Side-chain swaps in a minibinder against Rpo11

The target was Rpo11, a subunit of DNA-directed RNA polymerase from Methanomicrobiaceae. The site was a largely helical surface that extended onto neighbouring strands and loops.

Target sequence: MEIKILELNPDSVKILFVGESHTYMNALTQEILTDPRVDVASYNPQLHFTDPELYVSTKDGVDPIAVIIDAARRISADCAELLDAIAKS

Starting binder, 63 residues: SKEEYEEIAKRFEEKYGEGLFEKLEEEFKKNNFDPEKAKKVVEKQKKRFNELAIKLLKEAGLI

Here is the predicted structure of the unmutated complex.
Amino acid sequence: MEIKILELNPDSVKILFVGESHTYMNALTQEILTDPRVDVASYNPQLHFTDPELYVSTKDGVDPIAVIIDAARRISADCAELLDAIAKS
Amino acid sequence: SKEEYEEIAKRFEEKYGEGLFEKLEEEFKKNNFDPEKAKKVVEKQKKRFNELAIKLLKEAGLI
């Protein structure tokens, strides 16, 4: 996967996700929003033909990169649970 | 079991919205479950989220 950090500030980040889908971006954004330390999380555009840009801002000096890492890890853990269920079937 | 998979997949779809594993959702709705195909789709997405975490750690200078 290819990403580019377009803007990085103490409490916000903008990241380009080269070639990523609306489904990937939506799952990531929704998981980020479950974190109470997050102020804003969104991605743009919603169209399939352009690379999406993720914007995340945080509260109280929380590192925006850290909240994205934490969200990605939580989704990966849920995928692991689903893999275990598949292996049992 | 197939029942355990279906329950976990439904909770996953409710949590993250439909479409993250678009092919799995279609197969589930059609009752056309193939565990090897499902495994490959889920492994691919798990790897992509892990790759994101690793790339962000590198960009932050943590690894």

All structures were modelled, and each swap's effect on binding was computed rather than measured. Each design was built from and compared with the reference, the best binder up to that point.

(1) Lysine in place of Ile8, in binder helix 1, was predicted to be neutral for binding. It traded packing on target Leu82 for contact with target Ala85 and a salt bridge to target Glu81, changes that may have offset each other.

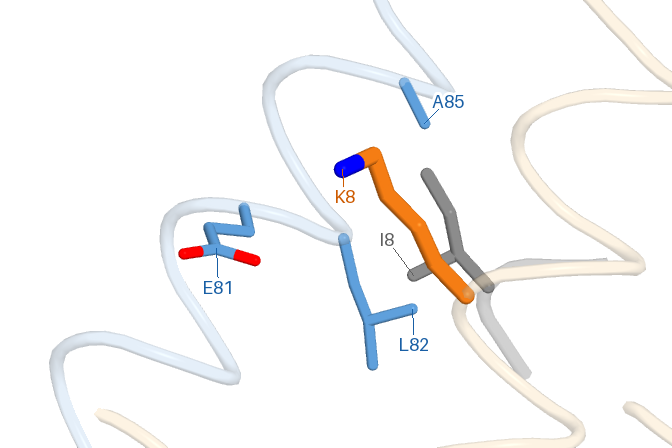
Lysine (orange) in place of Ile8 (gray), with target Glu81, Leu82 and Ala85 (blue). Each close-up shows one of several predicted models, with close polar atoms joined by dashes; the text counts only contacts that most of the models share.

(2) Isoleucine in place of Arg48, in helix 3, brought no predicted gain or loss. It still lay against target Tyr24 but gave up a backbone hydrogen bond there and a salt bridge to target Glu20, suggesting that both were dispensable.

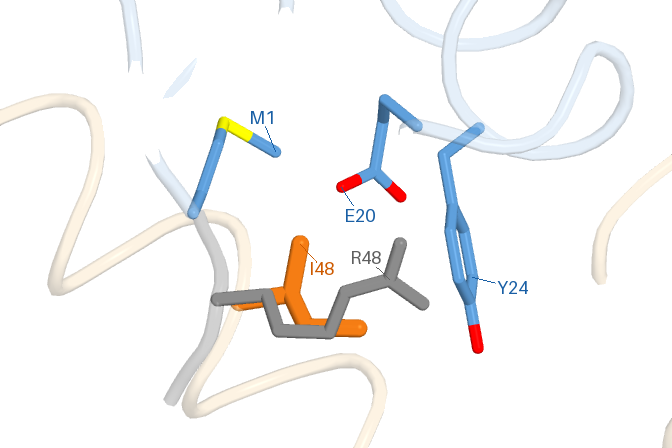
Isoleucine in place of Arg48, with target Glu20 and Tyr24.

(3) Arginine in place of Tyr5, with valine in place of Phe21, sent predicted binding sharply downward. The original rings, in helix 1 and a loop, had together covered target Cys79, Leu82 and Ile86. No reliable complex emerged, so loss of hydrophobic cover was only a possible cause.

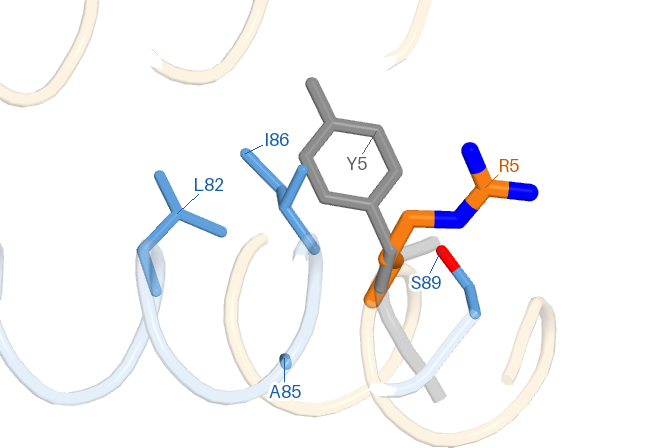
Arginine in place of Tyr5, with target Leu82 and Ile86.

(4) Glutamate in place of Arg48 was computed to be neutral. It kept the contacts with target Tyr24 while setting a like charge beside target Glu20, further evidence that the salt bridge mattered little.

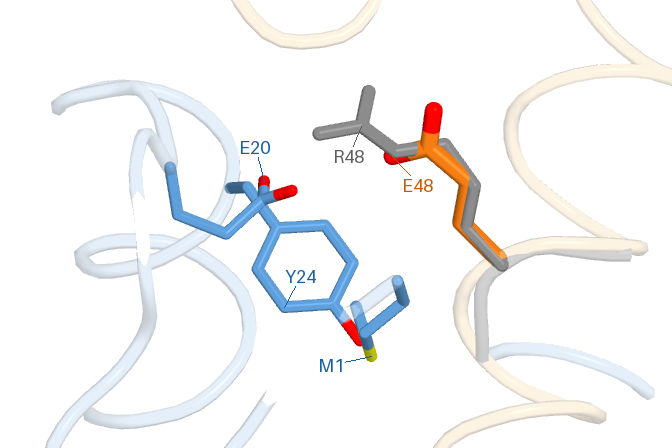
Glutamate in place of Arg48, with target Glu20 and Tyr24.

(5) The design with threonine in place of Glu43 and lysine in place of Arg48 was predicted to bind better and became the reference. Within helix 3, threonine largely withdrew from target Leu83, while lysine preserved arginine's interactions with target Glu20 and Tyr24. Binder Phe33 and Phe49 gained packing on target Ile86 and Leu28, respectively. That may have helped, but neither swap could be credited alone.

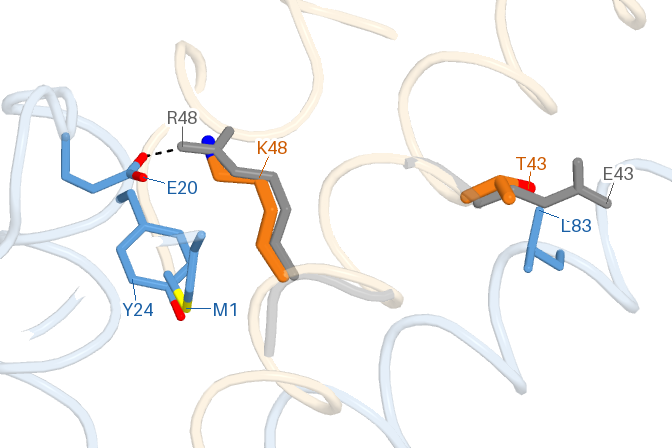
Threonine in place of Glu43 and lysine in place of Arg48, with target Glu20, Tyr24 and Leu83.

(6) Valine in place of Tyr16, in helix 1, drove predicted binding far down. Tyrosine had combined packing with hydrogen bonds to target Glu31 and Asp78. Valine still touched target Ile75 and Asp78 but made neither bond, so the missing reach and hydroxyl probably explained the loss.

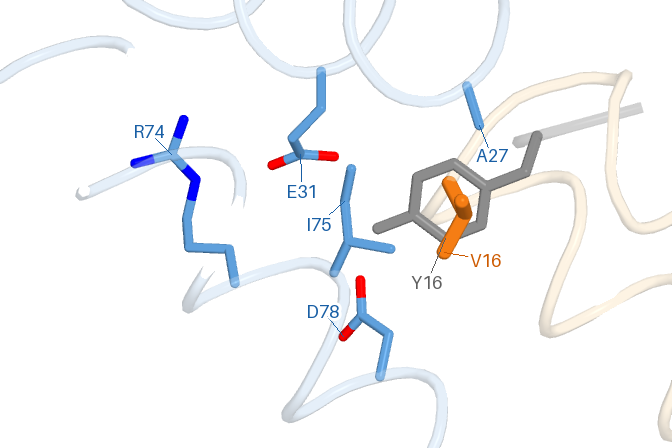
Valine in place of Tyr16, with target Glu31, Ile75 and Asp78.

(7) Aspartate in place of Glu4, in helix 1, was neutral for modelled binding. Glutamate had sat near the like charge of target Asp84, whereas the shorter acid made no lasting contact. Any repulsion it relieved was apparently minor.

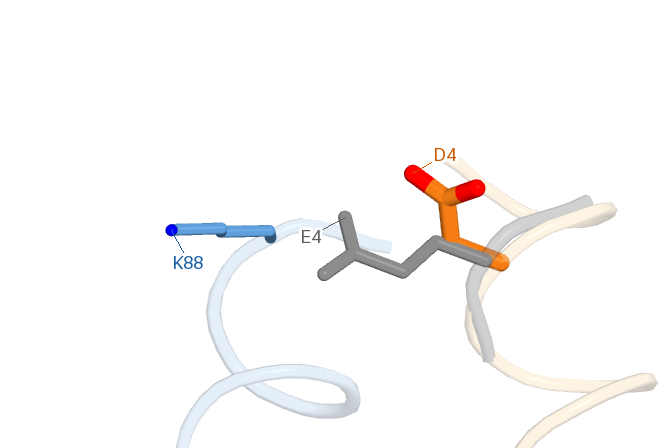
Aspartate in place of Glu4, with target Lys88.

(8) The design with alanine in place of Pro35 and methionine in place of Gln45, both in helix 3, was predicted to bind worse and was dropped. Position 35 grazed target Ile86 before and after. Glutamine had only brushed target Tyr24, while methionine settled on target Cys79, which binder Phe21 no longer reached. Competition for that surface was possible, although the swaps were not separated.

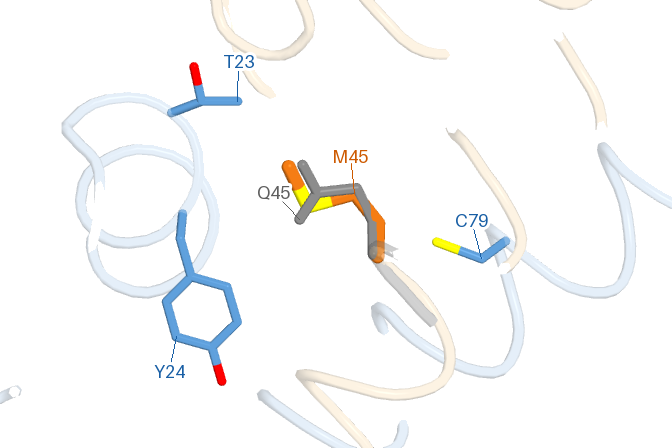
Methionine in place of Gln45, with target Tyr24 and Cys79.

(9) Isoleucine in place of Phe49, in helix 3, lowered predicted binding greatly. The ring had nestled among target Tyr24, Leu28, Ala72 and Ile75. Isoleucine exchanged target Leu28 for Ser76, suggesting that a shorter, branched side chain filled this hydrophobic patch poorly.

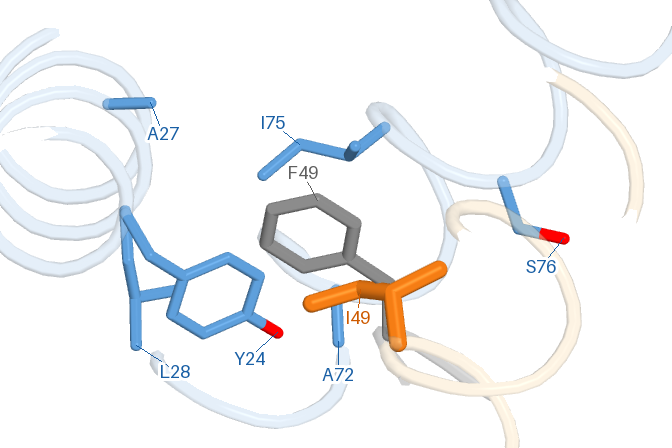
Isoleucine in place of Phe49, with target Tyr24, Leu28, Ile75 and Ser76.

(10) Glutamate in place of Phe49, with alanine in place of Leu56, was predicted to be strongly destabilizing for binding. Leu56, also in helix 3, had rested on target Ile3, Ile65, Ile68 and Ile69. The binder could not be placed reliably, plausibly because one hydrophobic patch faced a charge while another lost its cover.

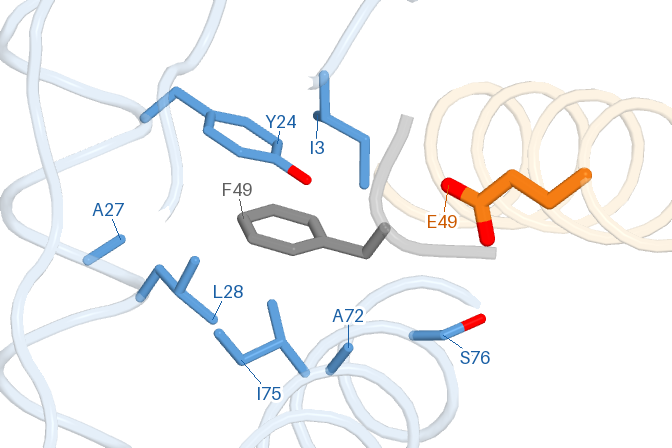
Glutamate in place of Phe49, overlaid on the earlier design's pose, with target Tyr24, Leu28 and Ile75.

(11) The design with tyrosine in place of Phe49 was expected to bind worse and was set aside. It gained a hydrogen bond to the backbone of target Tyr24 but lost packing on target Leu28 and Ala72. The patch seemed to prefer a wholly nonpolar ring.

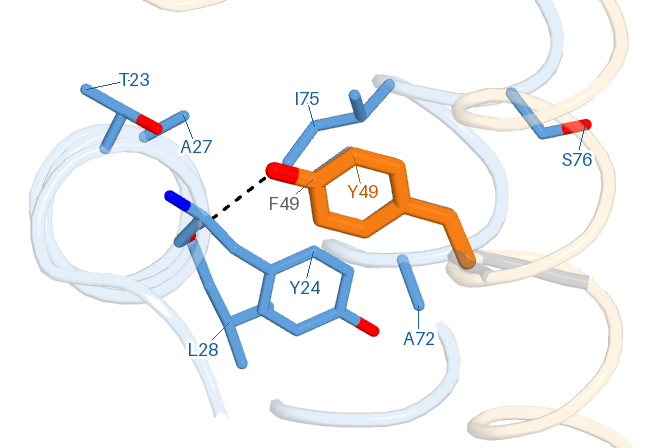
Tyrosine in place of Phe49, with target Tyr24, Leu28 and Ala72.

(12) Leucine in place of Phe12, in helix 1, moved predicted binding upward, and this design became the reference. Leucine retained target Asp78 and Leu82 but released Glu81. Nearby, binder Ala9 took up contact with target Leu82 as binder Tyr5 and Phe21 lost it. The smaller side chain may have let the helix settle more favorably.

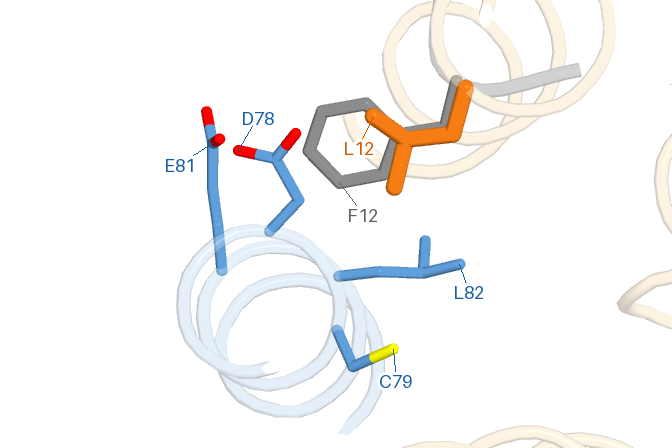
Leucine in place of Phe12, with target Asp78, Glu81 and Leu82.

(13) Leucine in place of Phe28, in helix 2, was predicted to be neutral. Neither side chain engaged the target consistently, which fitted a position outside the main interface.

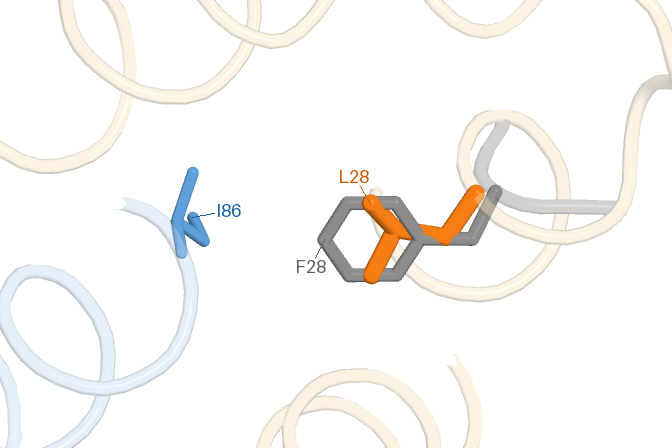
Leucine in place of Phe28, with target Ile86.

(14) The design with tyrosine in place of Leu24 and arginine in place of Lys46 was predicted to bind far worse and was dropped. In helix 3, arginine kept lysine's packing on target Ser76, Cys79 and Ala80 and added hydrogen bonds to that serine. In helix 2, position 24 lost only a faint contact with target Leu82. These contacts did not explain so large a decline.

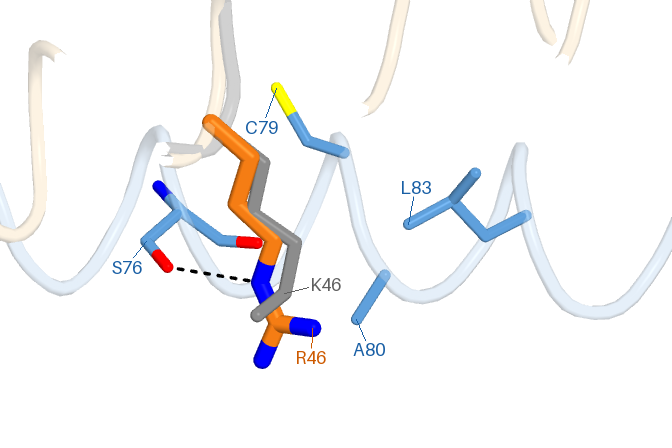
Arginine in place of Lys46, with target Ser76, Cys79 and Ala80.

(15) Histidine in place of Gly19, in a loop, raised predicted binding and was carried into the reference. Both residues merely skimmed target Thr23, so the benefit was probably indirect. Among other shifts, binder Tyr5 and Phe21 regained target Leu82, and binder Ala38 met target Ile86.

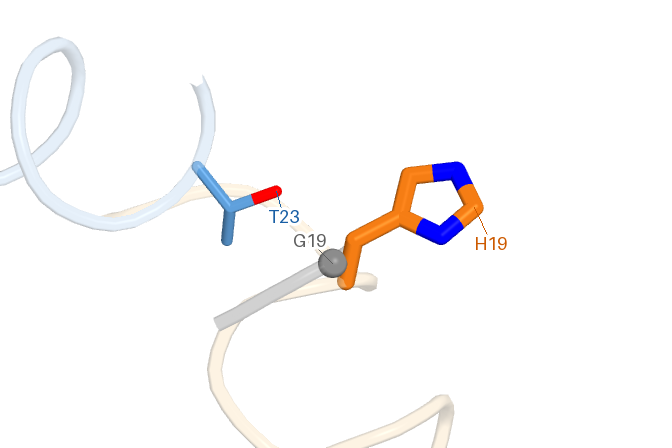
Histidine in place of Gly19, with target Thr23.

(16) Tryptophan in place of Tyr5, with tyrosine in place of Leu12, was computed to be strongly destabilizing for binding. Tryptophan kept target Leu82 and Ile86 and added Ser89. Binder Tyr12 formed hydrogen bonds to target Asp78 and Glu81 but left target Leu82. Added bulk or lost nonpolar contact may have been responsible, but neither swap was tested alone.

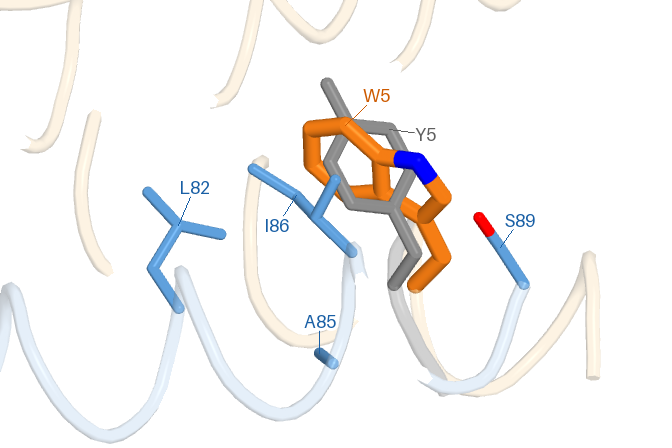
Tryptophan in place of Tyr5, with target Leu82, Ile86 and Ser89.

(17) The design with isoleucine in place of Phe21 was predicted to bind far worse and was discarded. The ring had reached from its loop to target Cys79 and Leu82. Isoleucine held neither contact, suggesting that hydrophobicity without reach was insufficient.

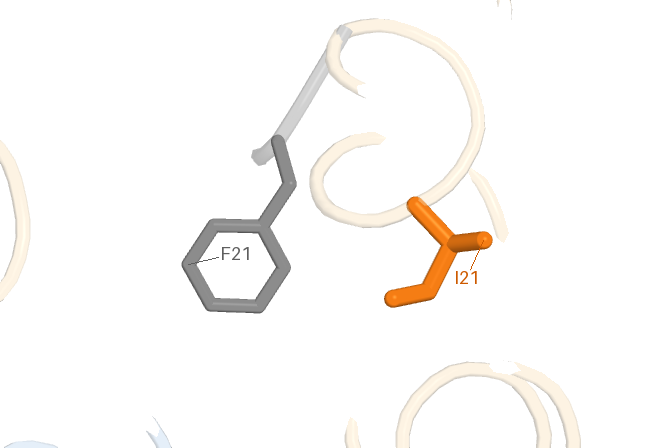
Isoleucine in place of Phe21, with the old binder overlaid on the new pose.

(18) Arginine in place of Tyr5, this time alone, moved predicted binding downward. It touched target Ala85 and hydrogen-bonded to target Ser89, which apparently did not repay the loss of ring packing on target Leu82 and Ile86.

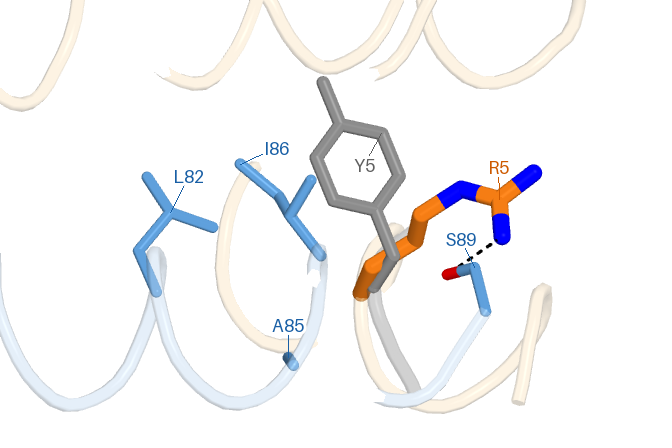
Arginine in place of Tyr5, with target Leu82, Ala85, Ile86 and Ser89.

Design 15 was the best overall, with a confidently modelled interface and far better predicted binding than the start. It carried threonine in place of Glu43, lysine in place of Arg48, leucine in place of Phe12 and histidine in place of Gly19.

Final binder: SKEEYEEIAKRLEEKYGEHLFEKLEEEFKKNNFDPEKAKKVVTKQKKKFNELAIKLLKEAGLI

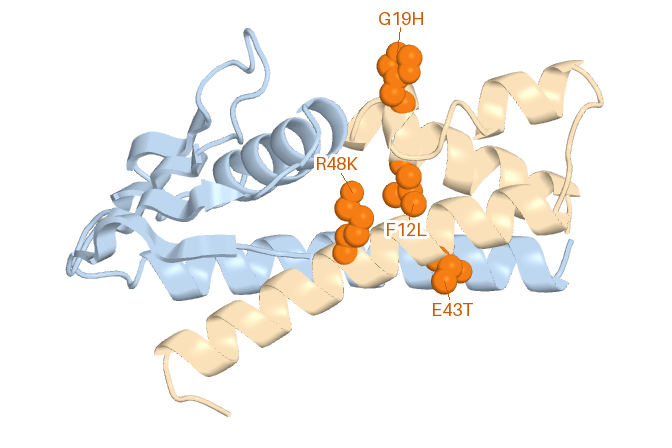
The final complex, with the target pale blue, the binder pale orange and the side chains that differ from the start as orange spheres.

The predictions favored aromatic side chains at four binder positions: Phe49 among target Tyr24, Leu28, Ala72 and Ile75; Phe21 on target Cys79 and Leu82; Tyr5 on target Leu82 and Ile86; and Tyr16, whose hydroxyl suited target Asp78. Binder Leu52 and Leu56 covered further hydrophobic surface, although neither was varied alone. Leucine was preferred to phenylalanine at binder position 12, and histidine to glycine at 19, while positions 4, 8, 28 and 48 tolerated the swaps tried.

The predictions disfavored replacing those four rings with shorter or charged side chains, or adding a hydroxyl at position 49. New hydrogen bonds did not compensate where they came at the cost of hydrophobic packing.